# Shaping a nanobody against rubredoxin

The target was rubredoxin, a small electron-transfer protein that typically holds an iron atom through cysteine side chains. The site was mostly loop, offering hydrophobic side chains alongside exposed backbone, and the binder was a 122-residue nanobody.

Target sequence: MVKFCKKHDYSMEKWKCTLCDYVYDPAVGDPDGGIAPGTAFEDIPDGWVCPWCGASKDKFKKME

Starting nanobody: EVQLLESGGGEVQPGGSLRLSCAASGFTVSSYNMSWYRQAPGKQREWVSTILPSGSTKYAESVKGRFTISRDNAKNTLYLQMSSLRAEDTAVYYCAKINPIGEYTDDGPISWGQGTLVTVKP

The two are predicted to dock like this:
Amino acid sequence: MVKFCKKHDYSMEKWKCTLCDYVYDPAVGDPDGGIAPGTAFEDIPDGWVCPWCGASKDKFKKME
Amino acid sequence: EVQLLESGGGEVQPGGSLRLSCAASGFTVSSYNMSWYRQAPGKQREWVSTILPSGSTKYAESVKGRFTISRDNAKNTLYLQMSSLRAEDTAVYYCAKINPIGEYTDDGPISWGQGTLVTVKP
Repeated sequence: MVKFCKKHDYSMEKWKCTLCDYVYDPAVGDPDGGIAPGTAFEDIPDGWVCPWCGASKDKFKKME
Repeated sequence: EVQLLESGGGEVQPGGSLRLSCAASGFTVSSYNMSWYRQAPGKQREWVSTILPSGSTKYAESVKGRFTISRDNAKNTLYLQMSSLRAEDTAVYYCAKINPIGEYTDDGPISWGQGTLVTVKP
């Protein structure tokens, strides 16, 4: 079993847009915005915006 | 070239209704997340509503139950039906196209219309 794959287990942590009610769920991704299912929030390119309200990534907070 | 042209703004009494239109060109409205925003005097632009390609609709809490976003794919046009209008709904309303990552051009992540003014008389 590859330890790095285990340590980089795809994060299922959700992130909430602080400007609207959108929740980014890695299991779902944002395919309409070009983000495939299984993409951790940290791996989303910096130019991506909230699909509902257009907020940049820095407006999101991790939901732990 | 992406163009968004809003219309339908005007003056209305409290409790009244208006329908805003956004004629789109250069892209297919039903293929993108399409949104309405508004900006009241002295305030930041705020999100109002979004319709997804699937047809699913999302609303800011302040407008739920009063506003309805829709589109007419044959006319390539986005709509906002506003009902039960209040003084706090007075704003310039903007049509917006949310651009997928990798489809950015000169517009960046969001393409904006010019806006249409809605005034709810006190």

Numbering is sequential along each chain and follows no antibody scheme. All structures and binding effects described here were computed, not measured.

The site comprised target D32 to I35, P45, the stretch from G47 to G54, and C20. In the starting model, binder framework residues Y37 and W47, with T50 and K58 from CDR2, gathered around target W52 to G54. Binder N33 hydrogen-bonded to the backbone of target P51, while CDR3 reached across target G33 and the surface around P45 and V49. A script chose the swaps, and each mutant was made from and compared with the working design, the best so far.

## 1. L52F

The CDR2 swap L52F ranked worse than the starting design. Leucine had only grazed target P51 and W52, whereas phenylalanine packed against that tryptophan. Aromatic packing is often favorable, so the contacts did not explain the decline.

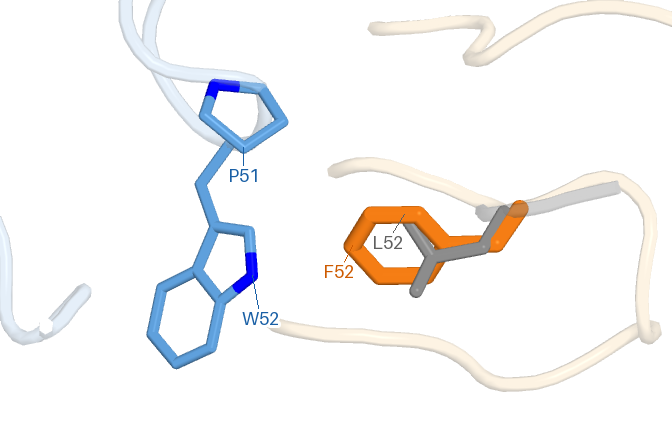
Binder L52F beside target P51 and W52, with the old side chain gray, the new one orange and target residues blue. In every panel, a dashed line is a polar contact in that particular model; the text follows the consensus of the predictions, so the two can differ.

## 2. S35G, P100G and Y104F

Together, S35G, P100G and Y104F were predicted to bind worse. In CDR1, glycine gave up serine's faint contact with target W52. In CDR3, P100G loosened the packing on target G33, and Y104F lost both the hydrogen bond and the packing at target G47. Binder Y37 also lost its bond to target G54, and binder P53 its contact with target D32. The glycines may have made the binder too flexible, but no swap was isolated.

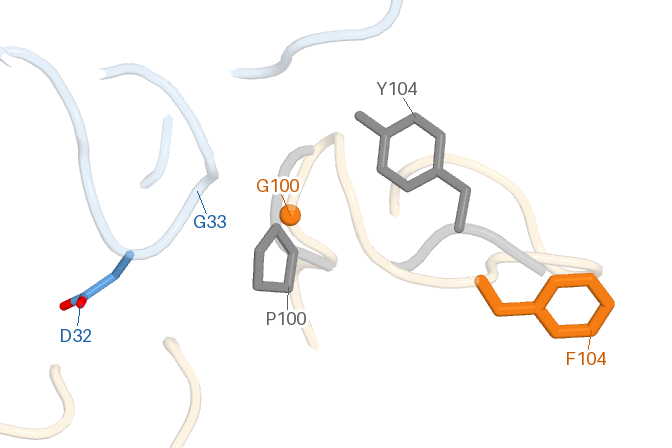
Y104F and P100G with target D32 and G33, the old binder superimposed on the new pose.

## 3. L52W, K58A and I110A

The mutant carrying L52W, K58A and I110A ranked far worse. It could not be placed reliably on the target, leaving only the old contacts to reason from. Binder K58 had lain against target W52, and I110 in CDR3 against target G54. Trimming both while putting a bulky indole into CDR2 plausibly combined lost support with crowding.

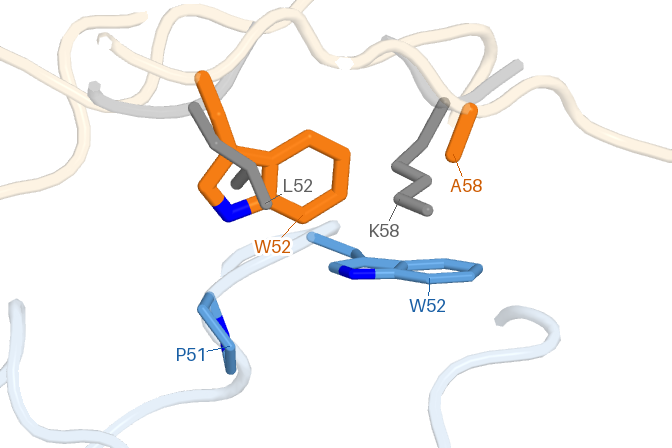
Binder L52W and K58A near target P51 and W52.

## 4. I98V, Y104W and I110F

Predicted binding was worse with the CDR3 swaps I98V, Y104W and I110F. Isoleucine 98 had brushed target V49, C50, P51 and G54, but valine reached only V49. Binder W104 packed against target G47 and W48 without tyrosine's hydrogen bond, and binder F110 met target V49 as well as G54. Meanwhile, binder I101 came off target G47. The extra aromatic packing apparently did not make up for the other changes.

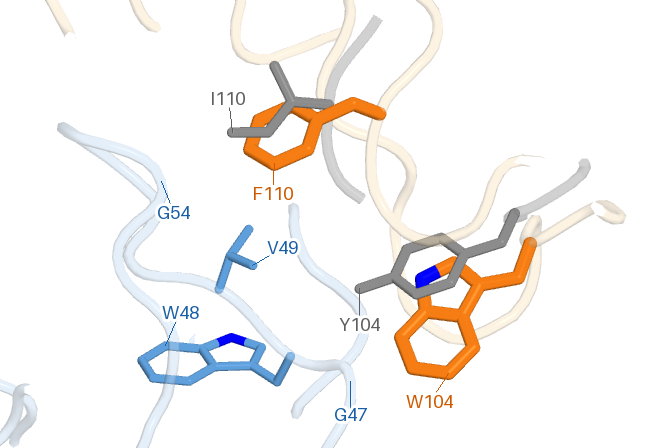
Y104W and I110F alongside target G47, W48, V49 and G54.

## 5. N33Y

With N33Y in CDR1, the mutant ranked about the same and was not kept. Asparagine's hydrogen bond to the target P51 backbone gave way to a bond with target D30, and the ring lay against target D30, D32 and P51. Binder I101 also picked up target I35. This looked like an even trade of one polar anchor for another.

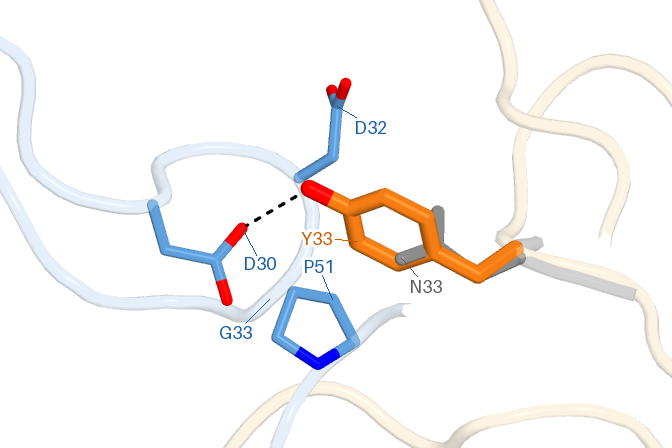
N33Y among target D30, D32, G33 and P51.

## 6. P53Y

The P53Y mutant was predicted to bind worse. This CDR2 proline had rested on target D32, and tyrosine kept that contact while adding a hydrogen bond to it. Elsewhere, binder Y37 lost its bond to the target G54 backbone. Accommodating the large ring may have shifted the binder enough to outweigh the local gain.

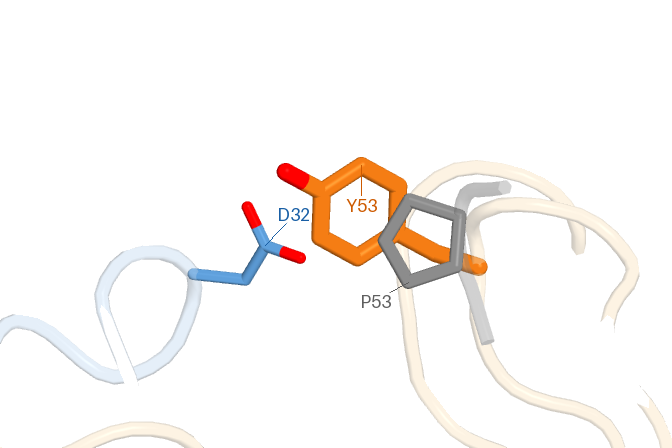
P53Y next to target D32.

## 7. I101E

I101E, in CDR3, ranked far worse, and the model gave no dependable binding arrangement. Isoleucine had packed against target P45, G47 and W48 while its backbone hydrogen-bonded to that of target G33. A carboxylate is costly to remove from water, and this largely nonpolar patch probably offered little in return.

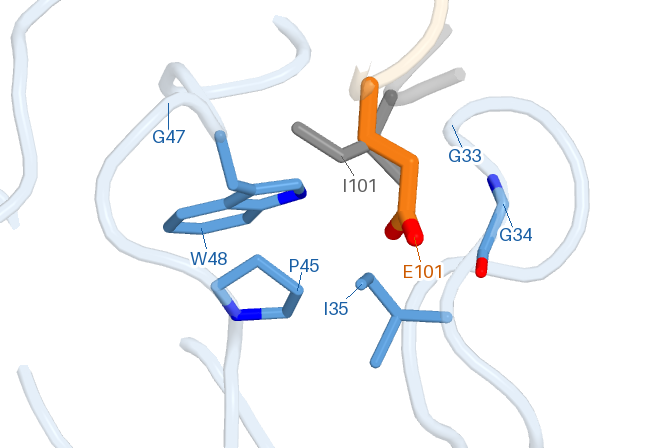
I101E overlaid on the earlier design's pose, with target G33 to I35, P45, G47 and W48.

## 8. V29F

The single swap V29F was predicted to bind far worse. Neither side chain at this CDR1 position made lasting contact with the target, although binder P53 lost its packing on target D32. That hardly explained so large a drop. One possibility is that phenylalanine disturbed the packing beneath CDR1 and moved the neighboring CDR2.

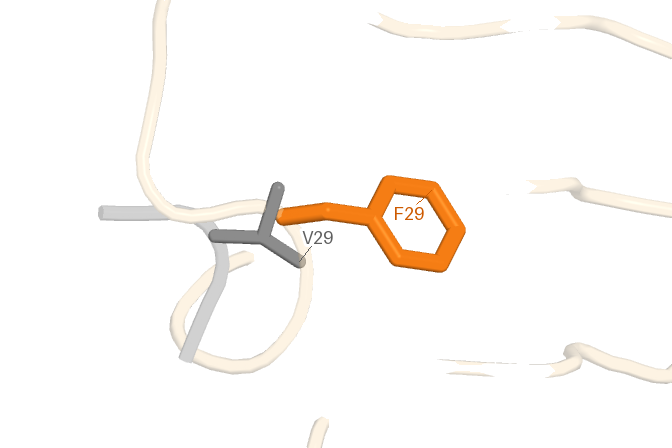
V29F in the binder, with no target residue close enough to be drawn.

## 9. P53S, K58V and I98L

Combining P53S, K58V and I98L left the ranking essentially unchanged, so the starting sequence remained the working design. Serine replaced proline's packing on target D32 with a hydrogen bond, and valine still met target W52 as lysine had. Leucine exchanged isoleucine's scattered light contacts for firmer packing on target P51. Each swap may have been neutral, or gains and losses may have cancelled.

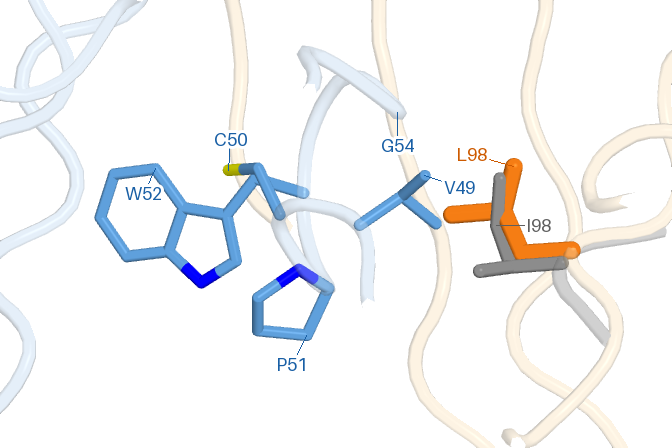
I98L facing target V49 to W52 and G54.

## 10. N33L

N33L ranked far worse than the working design, with no trustworthy placement on the target. Leucine is close to asparagine in size, but its side chain cannot hydrogen-bond to the target P51 backbone. Tyrosine had found a substitute partner, so losing the bond without replacement seemed a likely cause.

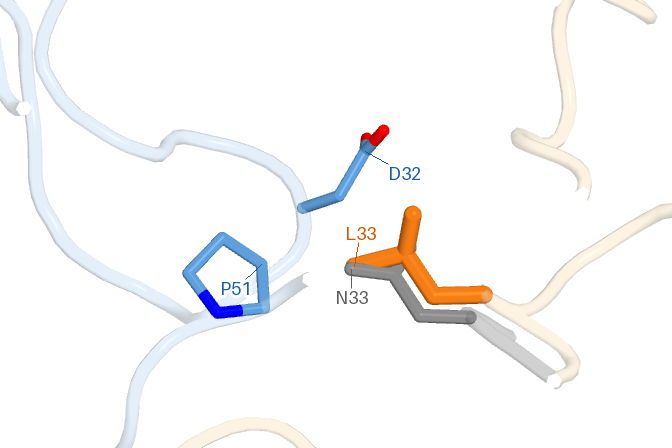
N33L near target D32 and P51.

## 11. S35N, T50V and P109L

Far worse binding was predicted for S35N, T50V and P109L together, and the geometry of the complex was uncertain. Binder T50 had packed against target W52 and bonded to its backbone, and valine mimics threonine's shape without the hydroxyl. The other swaps enlarged binder S35, which had skimmed target W52, and P109 in CDR3, which had sat on target V49. Either the missing hydroxyl or crowding could have been responsible.

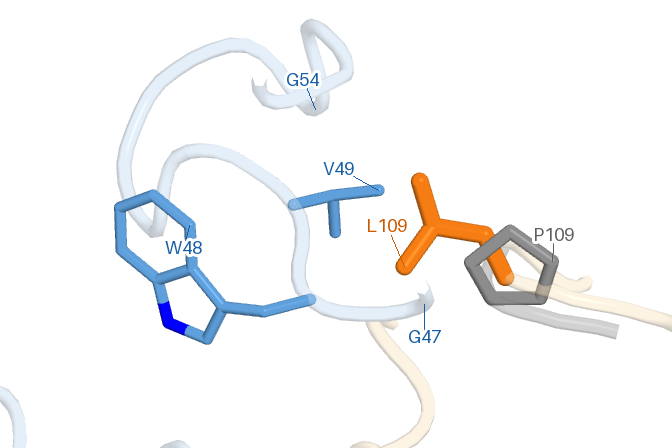
P109L superimposed on the earlier design's pose, beside target G47, W48, V49 and G54.

## 12. I101Y

The I101Y mutant ranked worse. The main-chain hydrogen bond to target G33 survived, as did packing on target P45 and G47, but contact with target W48 was lost. A flat ring seemingly fitted this patch less well than branched isoleucine, though it was better tolerated than glutamate.

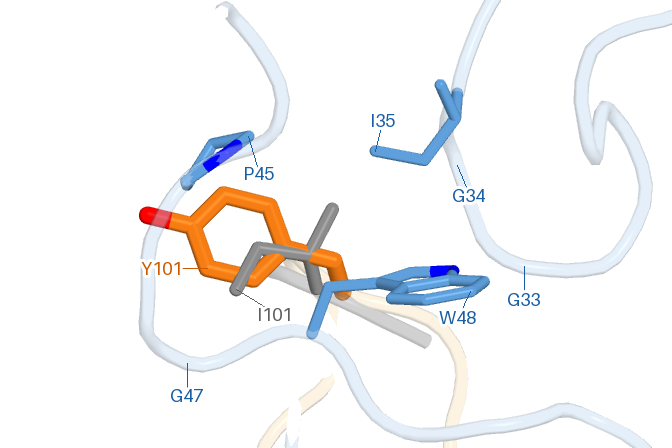
I101Y with target G33 to I35, P45, G47 and W48.

## 13. T50N, Y104R and P109L

With T50N, Y104R and P109L, the nanobody was predicted to bind far worse. No convincing complex emerged. The original residues had engaged target W52, G47 and V49, respectively, so several parts of the interface changed at once. As in mutant 11, loss of binder T50 came with P109L, and their effects could not be separated.

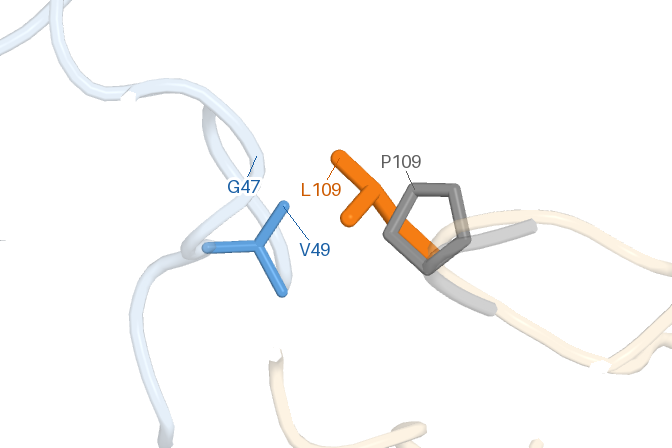
P109L placed on the earlier design's pose, near target G47 and V49.

## 14. L52V, I98F and P109A

The mutant carrying L52V, I98F and P109A ranked better and became the working design. Where binder I98 had only brushed the target loop, phenylalanine packed across target V49, P51, W52, C53 and G54. Binder V52 kept a light touch on target W52, and binder A109 retained the packing on target V49. Binder Y37 lost its packing on target C53 and its bond to target G54.

The ring probably filled space that isoleucine had left open. Still, the two smaller side chains came with it and may have contributed.

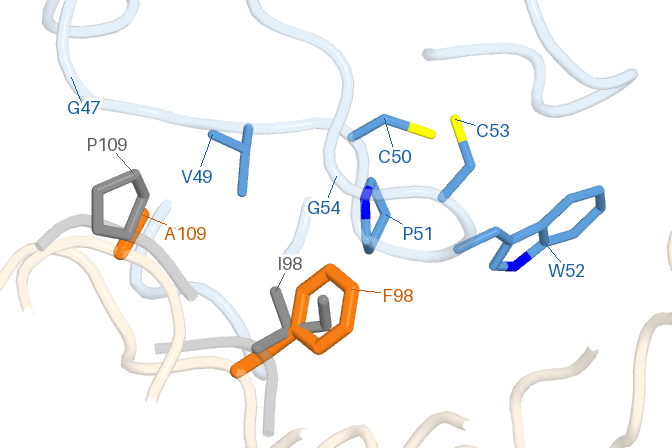
I98F and P109A against target G47 and V49 to G54.

## 15. T50M, K58L and F98I

T50M, K58L and F98I together ranked far worse, and the binding mode was left unresolved. The reversion at binder position 98 removed the ring that had spanned the target loop. Methionine lacked threonine's hydroxyl for the target W52 backbone, and leucine replaced a lysine that had leaned on the same tryptophan. The combination probably weakened the hold around that residue from several sides.

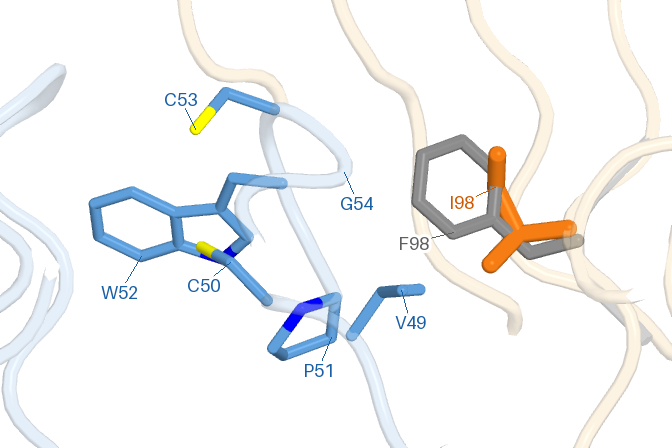
F98I overlaid on the earlier design's pose, with target V49 to G54.

## 16. Y104I

Y104I was predicted to bind better and was carried forward. Tyrosine had packed against target G47 and hydrogen-bonded to its backbone, whereas isoleucine made no persistent target contact, so the contacts did not account for the gain. A beta-branched residue may have favored a useful CDR3 conformation. Phenylalanine, tryptophan and arginine had been tried here only alongside other swaps, so those mutants had never shown that tyrosine was needed.

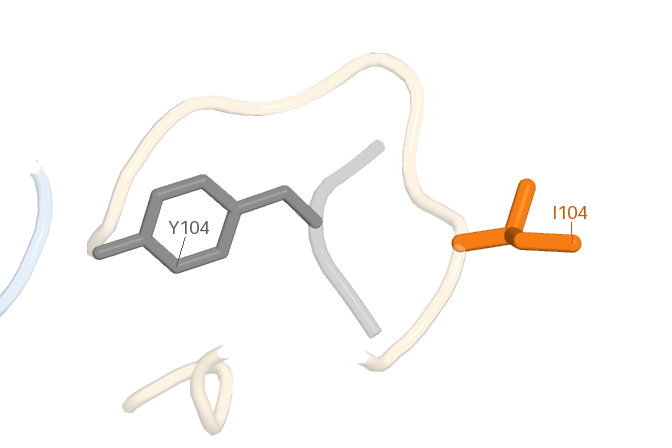
Y104I with the old binder superimposed on the new pose and no target residue near enough to be drawn.

## 17. T50N, I101V and I110V

The combination of T50N, I101V and I110V ranked far worse and yielded no reliable pose. In the working design, binder I101 packed against target I35, P45, G47 and W48, while binder I110 only grazed target G54. Valine shortened both, and asparagine altered the shape and reach of the polar group facing target W52. These mild-looking swaps suggested a need for a close fit, without revealing which mattered most.

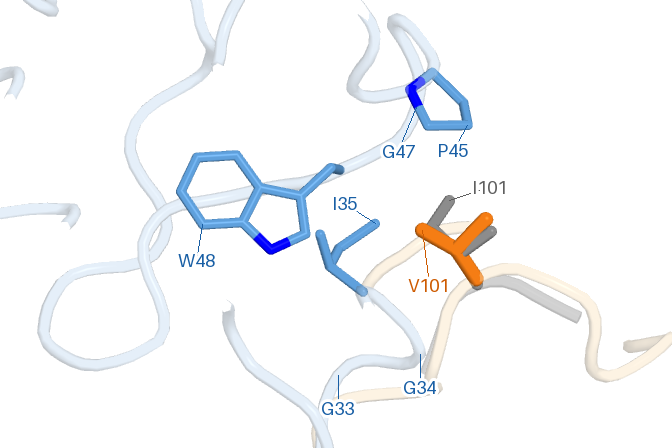
I101V near target G33 to I35, P45, G47 and W48.

## 18. N33I

Worse binding was predicted for N33I. Isoleucine packed against target D32 and P51 but gave up the hydrogen bond to the P51 backbone, and binder F98 lost contact with target W52. This again suggested that binder position 33 needed a hydrogen-bonding side chain, although it did not explain why leucine had fared so much more poorly.

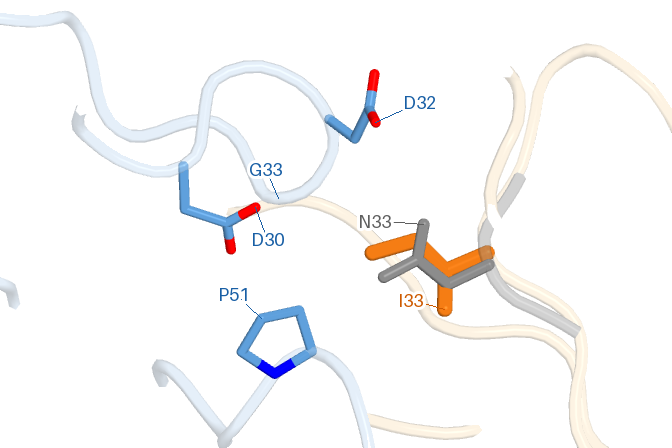
N33I beside target D30, D32, G33 and P51.

## The resulting design

The best design was mutant 16, carrying L52V, I98F, Y104I and P109A. It ranked far better than the start, and its interface was predicted with confidence.

Final nanobody: EVQLLESGGGEVQPGGSLRLSCAASGFTVSSYNMSWYRQAPGKQREWVSTIVPSGSTKYAESVKGRFTISRDNAKNTLYLQMSSLRAEDTAVYYCAKFNPIGEITDDGAISWGQGTLVTVKP

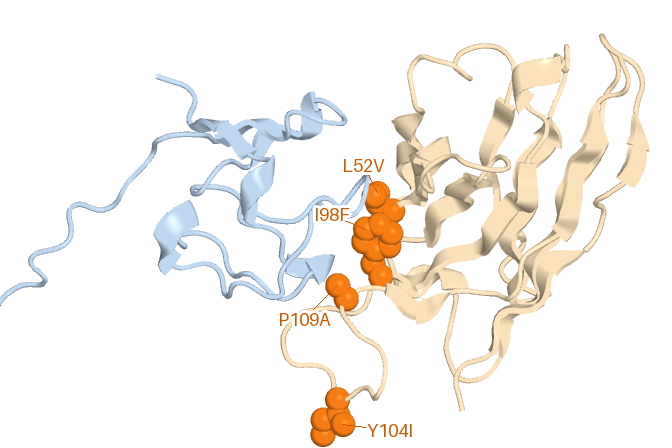
The whole final complex, with the target pale blue, the binder pale orange and the side chains changed from the start as orange spheres.

## What this target wants from a binder

The predictions favored well-fitted hydrophobic side chains in CDR3. Binder F98 covered target V49, P51, W52 and G54, and arrived together with the smaller binder residues V52 and A109. Binder I101 fitted against target I35, P45, G47 and W48 while pairing with the backbone of target G33, and neither glutamate nor tyrosine matched it. At binder position 104, isoleucine was preferred to tyrosine despite making no steady contact.

They also favored polar groups directed at the target's exposed backbone: binder N33 to target P51, binder T50 and W47 to target W52, and binder Y37 to target C53. Position 33 accepted asparagine or tyrosine. Every mutant that replaced T50 ranked far worse, although none changed it alone, and Y37 and W47 were never varied. Binder P53 and P100 added packing around target D32, as did binder K58 on target W52.

The swaps to avoid, by these predictions, were aliphatic residues at binder position 33, a negative charge or a ring at 101, and large aromatics at 29, 52 or 53, even where a ring gained a local contact.